Biochemist: The target is a WXG100 family type VII secretion target from Chloroflexota, possibly just one domain of it. The site is a long, mostly helical surface with hydrophobic side chains flanked by charged ones.

The target sequence is MPVSRFDYDAMLVIARRIEQYSAELEAYLEQVQASARGLEARCRSPFVEALQVRSGEWIQGGQELARSLKALGSDLARIVEAQRAAEEREGARFAQLPE

The starting binder, a 94-residue minibinder, is MRDDPFRLILRRLRRISRRFKGSSAEQREELYRSFDEALSDDDDDLSEDERDQIRHQKEVLVYEPPKIFDDILRELRELLEEAIEEEEEEERRR

A model of the two together, with the target as the first chain:
Amino acid sequence: MPVSRFDYDAMLVIARRIEQYSAELEAYLEQVQASARGLEARCRSPFVEALQVRSGEWIQGGQELARSLKALGSDLARIVEAQRAAEEREGARFAQLPE
Amino acid sequence: MRDDPFRLILRRLRRISRRFKGSSAEQREELYRSFDEALSDDDDDLSEDERDQIRHQKEVLVYEPPKIFDDILRELRELLEEAIEEEEEEERRR
Repeated sequence: MPVSRFDYDAMLVIARRIEQYSAELEAYLEQVQASARGLEARCRSPFVEALQVRSGEWIQGGQELARSLKALGSDLARIVEAQRAAEEREGARFAQLPE
Repeated sequence: MRDDPFRLILRRLRRISRRFKGSSAEQREELYRSFDEALSDDDDDLSEDERDQIRHQKEVLVYEPPKIFDDILRELRELLEEAIEEEEEEERRR
């Protein structure tokens, strides 16, 4: 029976950690967004309005990063599970001997 | 190399990091300029309390986020690189 080249459990742990970093980044960005909205509510100036547009663009860029990292972790987990399932099917074929 | 999920994911992480670093630097320069304009314009009717709030927001939006993002991306890259190094070491022992 062929021995796997990969430690699939270790790979899934790493996929989970990538998703955890994504969640940490999302939580941080929610706090930053709340701070920016608090400033907007207290100040009425053309410069503060322009500042809030730029703050929104910055926060959106960070949110795109968080989504990209989440997809990265999900993709790693998906690839690993598919490879493990394929190897398990080959192993089950060899374990079921005719006769 | 083609079948190793860690190497595939590391390549994608490097692409994500480059894209973010480029757009992040541009957006950070715009933020810095916008804060300087808001604080330096004598035409605005801002109280000293409002000026203090803008200065505090500058700390939160301009100075803190680049370090946090860079640290997360570095830690993820190191995590994947260490995993690949362990795979190569295990193959050499076999």

Structural biologist: It lays two helices along that surface. All structures and binding effects here are model predictions, not experimental findings.

Biochemist: What does Q to L at position 57 do?

Structural biologist: The mutant is predicted to bind much worse. In the binder's second helix, Q57 hydrogen-bonds to target S35 and rests against A36 and L39. Leucine reaches target V32 but loses L39 and cannot form that bond, which may be the cost.

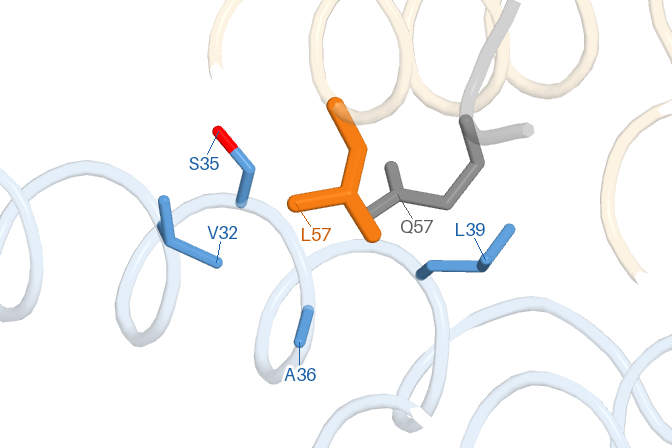
Q to L at position 57 near target V32, S35, A36 and L39, with the old side chain gray, the new one orange and target residues blue. Here and below, any dashes link polar atoms that lie close in one sampled model; a bond that most other predictions lack is treated as absent in the text.

Biochemist: And R to Q at position 94?

Structural biologist: Predicted affinity is essentially unchanged, so the starting design stays the running best. This terminal arginine only grazes target S4 and R5, and glutamine makes no lasting contact.

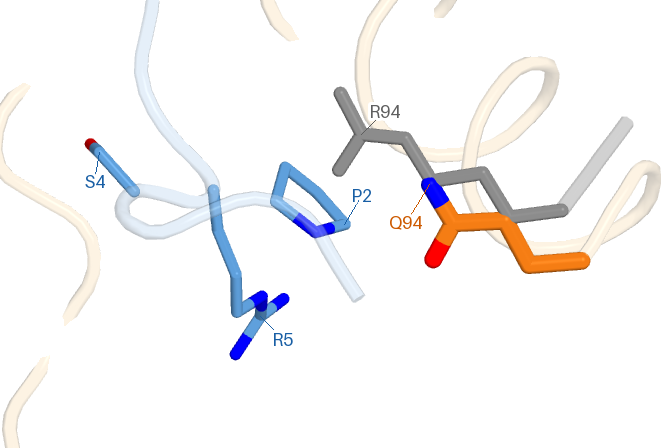
R to Q at position 94, with target P2, S4 and R5.

Biochemist: How about R to Y at position 12?

Structural biologist: It comes out far behind in the prediction. R12, in the first helix, lies against target L72 and forms a salt bridge with D75. Tyrosine lacks the charge for that pairing, but the model cannot place this mutant reliably, so its contacts are unknown.

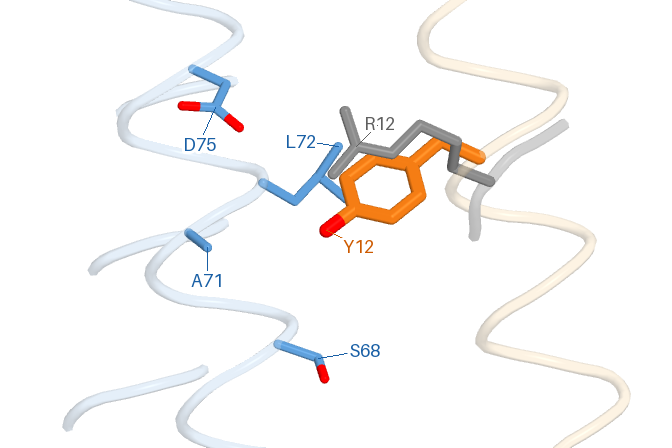
R to Y at position 12, with target S68, A71, L72 and D75.

Biochemist: What about E to F at position 75?

Structural biologist: That is expected to hurt. The second-helix glutamate hydrogen-bonds to target Y21. Phenylalanine touches target R17, I18 and Y21, but the bond disappears and the binder moves. Extra hydrophobic contact apparently does not compensate.

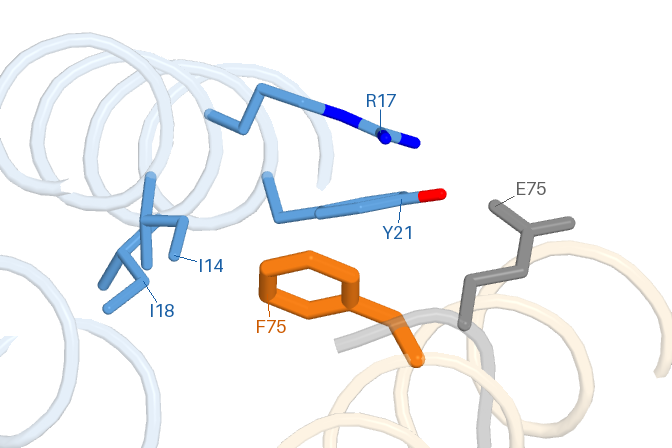
E to F at position 75, with target I14, R17, I18 and Y21.

Biochemist: Take L to V at position 13.

Structural biologist: Predicted affinity decreases. Both side chains reach target L72 from the first helix, but with valine the binder sits differently. Its shorter, branched shape may fit less well, and it favors helices less than leucine does.

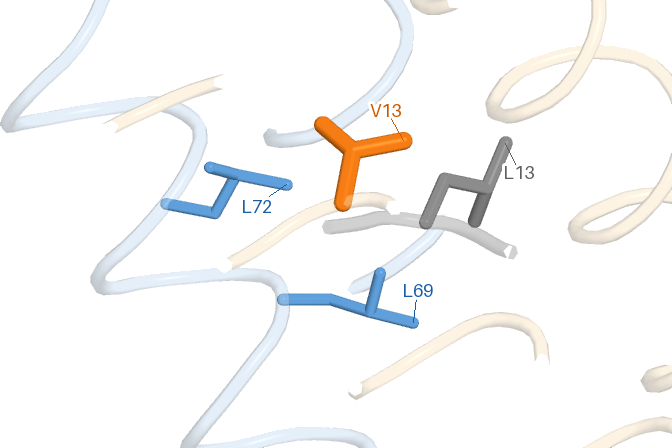
L to V at position 13, with target L69 and L72.

Biochemist: And I to N at position 16?

Structural biologist: The mutant is much less likely to bind, by the model. One turn further along, isoleucine rests on target S68. Asparagine hydrogen-bonds to that serine and meets target L65 and L69 as the binder repositions. A polar amide probably suits those leucines poorly.

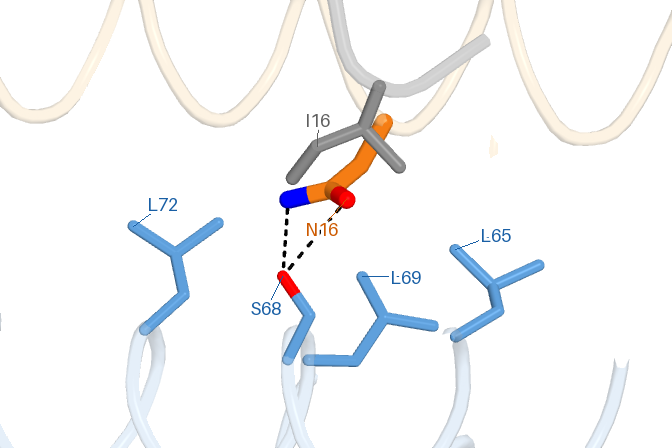
I to N at position 16, with target L65, S68, L69 and L72.

Biochemist: What happens with E to Y at position 30?

Structural biologist: It comes out level in the prediction. The first-helix glutamate has a salt bridge to target R54, which tyrosine merely brushes. That charge pair seems dispensable.

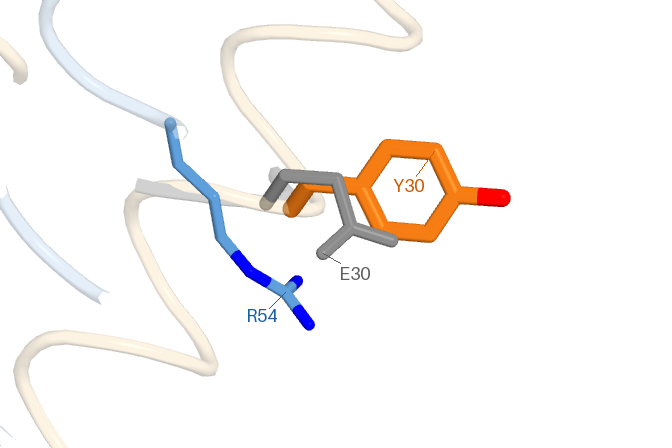
E to Y at position 30, with target R54.

Biochemist: How does E to F at position 87 fare?

Structural biologist: It is predicted to bind about as well. Late in the second helix, glutamate skims target F6 and M11, whereas phenylalanine settles against target F6 and Y8. Contacts elsewhere come and go, with no net benefit.

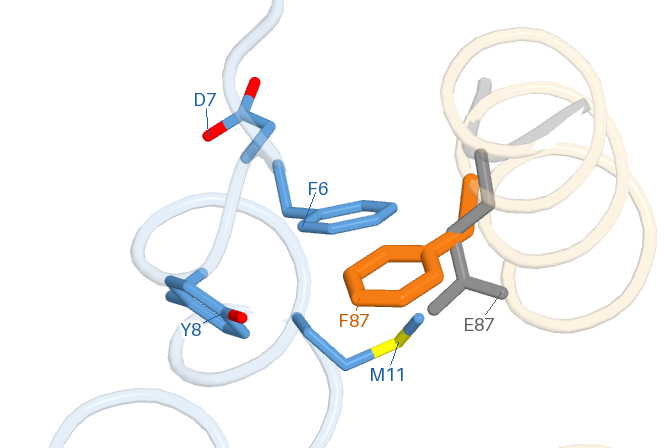
E to F at position 87, with the old binder laid onto the new pose, near target F6, D7, Y8 and M11.

Biochemist: And F to Y at position 35?

Structural biologist: This one is predicted to bind worse. Either ring contacts target L51 from the first helix, and tyrosine adds a hydrogen bond to target Q52. However, the binder shifts, and its S24 and P65 leave target W58. Accommodating the hydroxyl may disturb the wider fit.

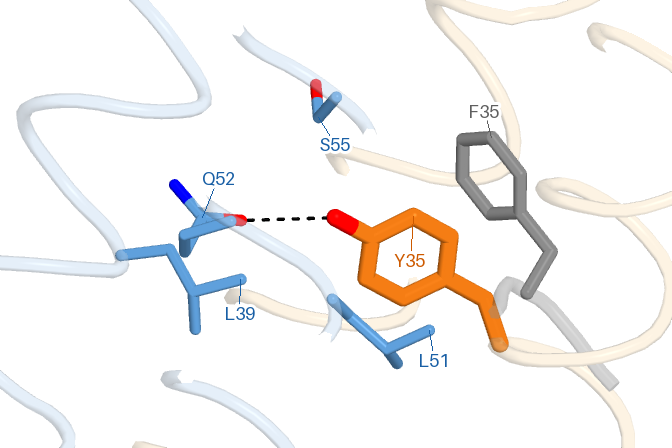
F to Y at position 35, with the old binder laid onto the new pose, near target L39, L51, Q52 and S55.

Biochemist: What about S to A at position 34?

Structural biologist: Predicted affinity decreases sharply. The neighboring serine lightly touches target L51 and R54, and alanine lightly touches F47 and L51. Such faint contacts do not explain the loss.

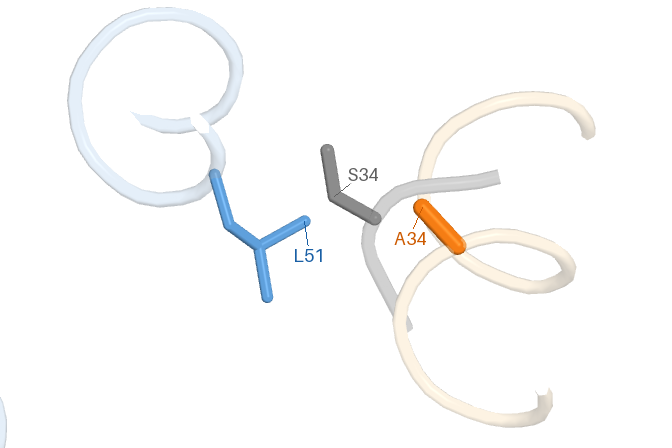
S to A at position 34, with the old binder laid onto the new pose, near target L51.

Biochemist: Take D to G at position 41.

Structural biologist: It is expected to make little difference. This aspartate, in the loop between the helices, leans on target F47. Glycine gives up the contact, but binder D43 picks it up, perhaps compensating.

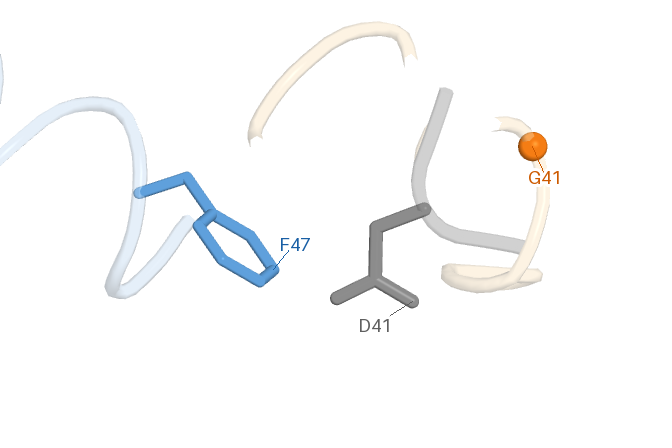
D to G at position 41, with target F47.

Biochemist: And Q to E at position 53?

Structural biologist: The mutant is predicted to bind better and becomes the running best. The second-helix glutamine hydrogen-bonds to target R42. Glutamate, nearly identical in shape, makes a salt bridge there and also touches target L39. Complementing the arginine's charge probably accounts for the gain.

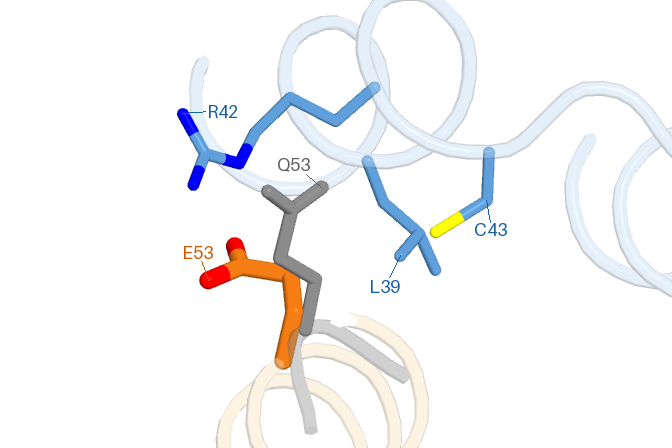
Q to E at position 53, with target L39, R42 and C43.

Biochemist: With E53 carried forward, what does R to A at position 12 do?

Structural biologist: It is expected to hurt badly. Alanine loses the salt bridge to target D75 and hardly reaches L72, and the binder moves. Together with the tyrosine result, this suggests a need for arginine's length and positive charge.

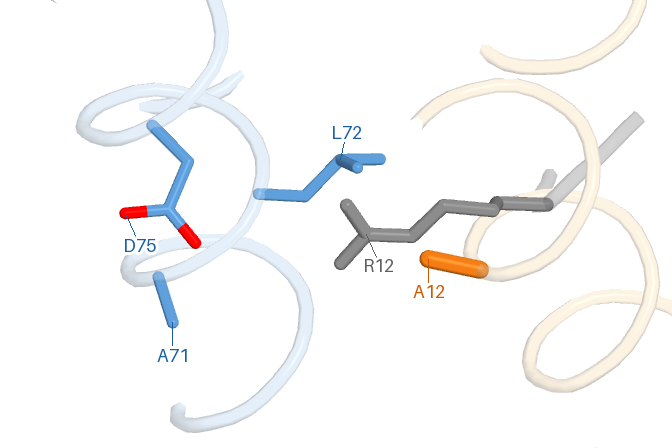
R to A at position 12, with target A71, L72 and D75.

Biochemist: How about Q to Y at position 57?

Structural biologist: It falls far behind the running best in the prediction. Glutamine lies against target S35 and L39. Tyrosine adds target V32, A36 and S55 and hydrogen-bonds to Q52 and S55, but the binder is displaced. Since leucine also fares badly, glutamine's slender shape and polar tip may matter more than added contact.

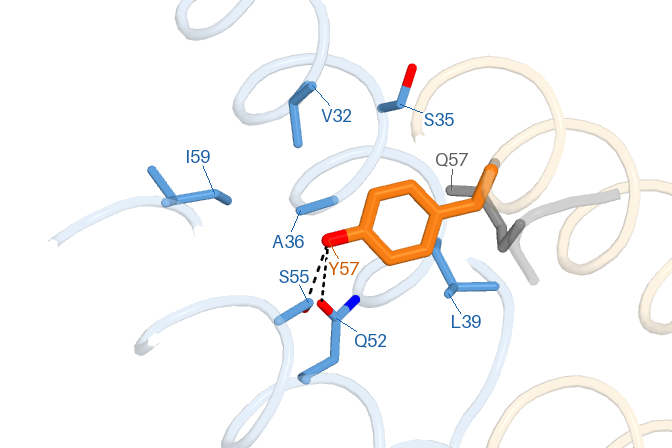
Q to Y at position 57, with target V32, S35, A36, L39, Q52 and S55.

Biochemist: And Q to H at position 27?

Structural biologist: By the model, it is far less likely to bind. From the first helix, glutamine touches target W58 and hydrogen-bonds to the backbone of target E57. Histidine keeps only the W58 contact, perhaps because its shorter, stiffer side chain cannot reach that backbone.

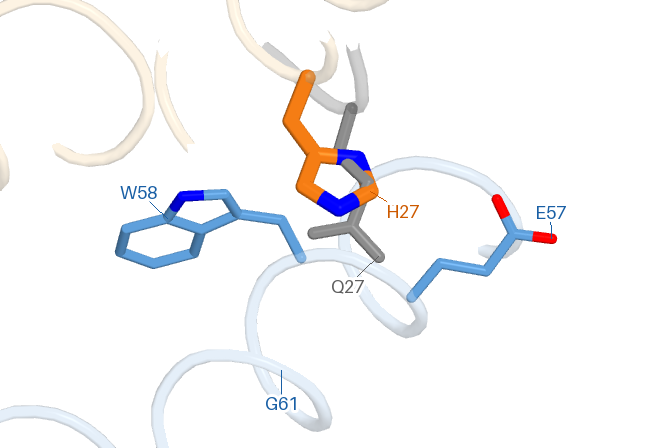
Q to H at position 27, with target E57, W58 and G61.

Biochemist: What happens with L to R at position 79?

Structural biologist: Predicted affinity drops steeply. The second-helix leucine nestles against target I14 and R17. Arginine meets only target A10, and the binder changes position. Lost hydrophobic packing and repulsion from R17 are plausible causes.

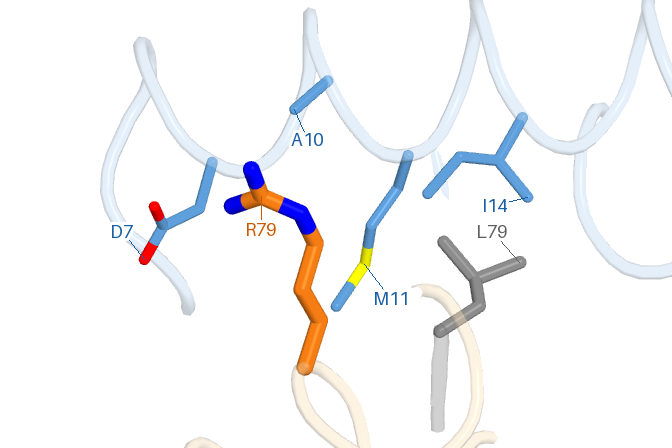
L to R at position 79, with the old binder laid onto the new pose, near target D7, A10, M11 and I14.

Biochemist: Take P to A at position 5.

Structural biologist: It is predicted to bind much worse. Proline opens the first helix and fits against target M11, I79 and Q83, while alanine retains only I79. The ring probably supplies both packing surface and rigidity.

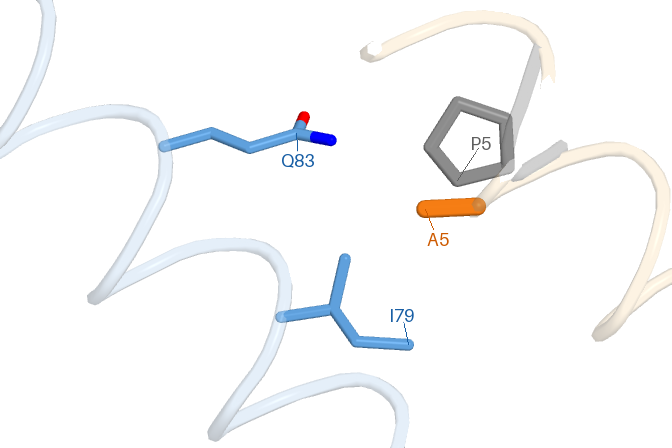
P to A at position 5, with the old binder laid onto the new pose, near target I79 and Q83.

Biochemist: And F to H at position 69?

Structural biologist: That comes out far behind in the prediction. From the second helix, phenylalanine fills a hydrophobic patch of target L25, L29, W58 and L65. Histidine holds none of these contacts, and the binder is reoriented. The smaller, polar ring seems ill suited there.

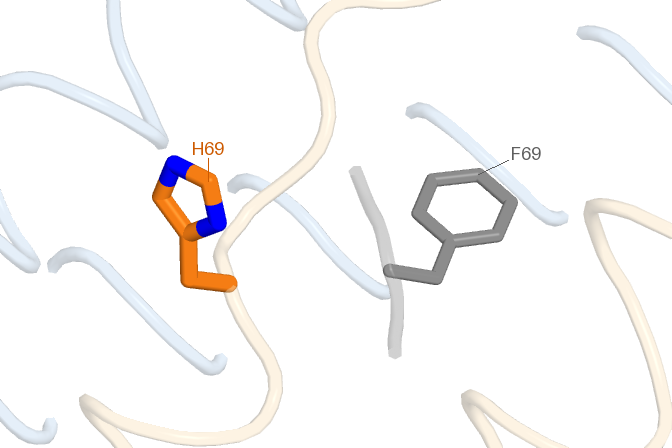
E-free close-up of F to H at position 69, with the old binder laid onto the new pose and no target residue near enough to draw.

Biochemist: What about E to Q at position 90?

Structural biologist: Predicted affinity increases, making this mutant the running best. Near the end of the second helix, neither side chain makes lasting contact with the target, so contacts do not explain the gain.

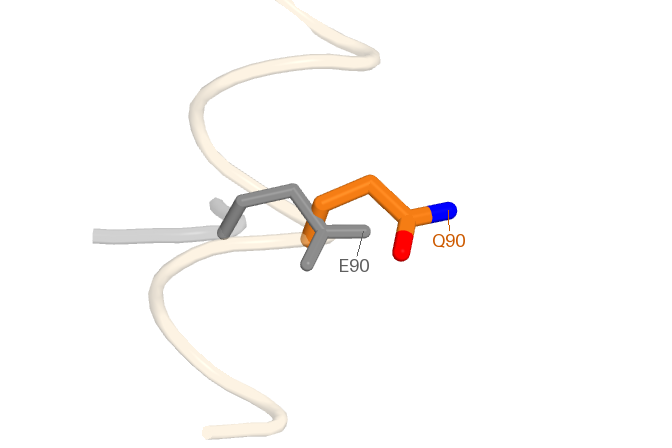
E to Q at position 90, with no target residue near enough to draw.

Biochemist: Which design is best overall?

Structural biologist: The one with two replacements, Q to E at position 53 and E to Q at position 90. It is predicted to bind better than the start, with a confidently modelled interface.

Its sequence is MRDDPFRLILRRLRRISRRFKGSSAEQREELYRSFDEALSDDDDDLSEDERDEIRHQKEVLVYEPPKIFDDILRELRELLEEAIEEEEEQERRR

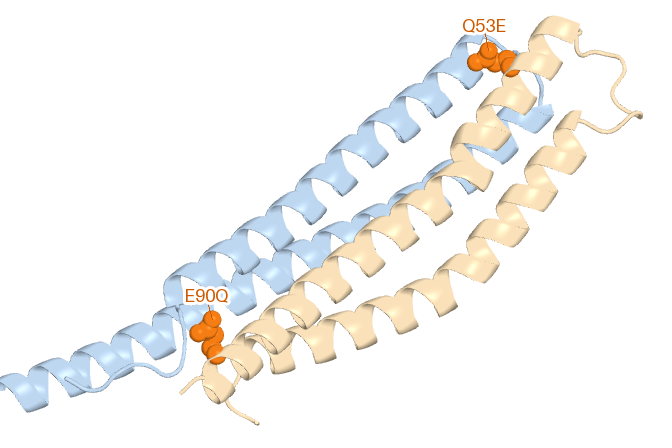
The whole final complex, with the target pale blue, the binder pale orange and side chains that differ from the start as orange spheres.

Biochemist: So what does this target want from a binder?

Structural biologist: The predictions favor well-fitted nonpolar side chains along both helices: binder P5 by target M11 and I79, L13 by L72, I16 by S68, F35 by L51, F69 by L25 and W58, and L79 by I14. They also favor specific polar partners: binder R12 for target D75, E53 for R42, Q27 for the E57 backbone, Q57 for S35 and E75 for Y21. Binder S34 and Q90 are preferred for unclear reasons, while positions 30, 41, 87 and 94 tolerate the replacements tried.

The predictions argue against shrinking the nonpolar anchors or making them polar, and against trading those polar partners for hydrophobic bulk, even when the new side chain touches more of the target.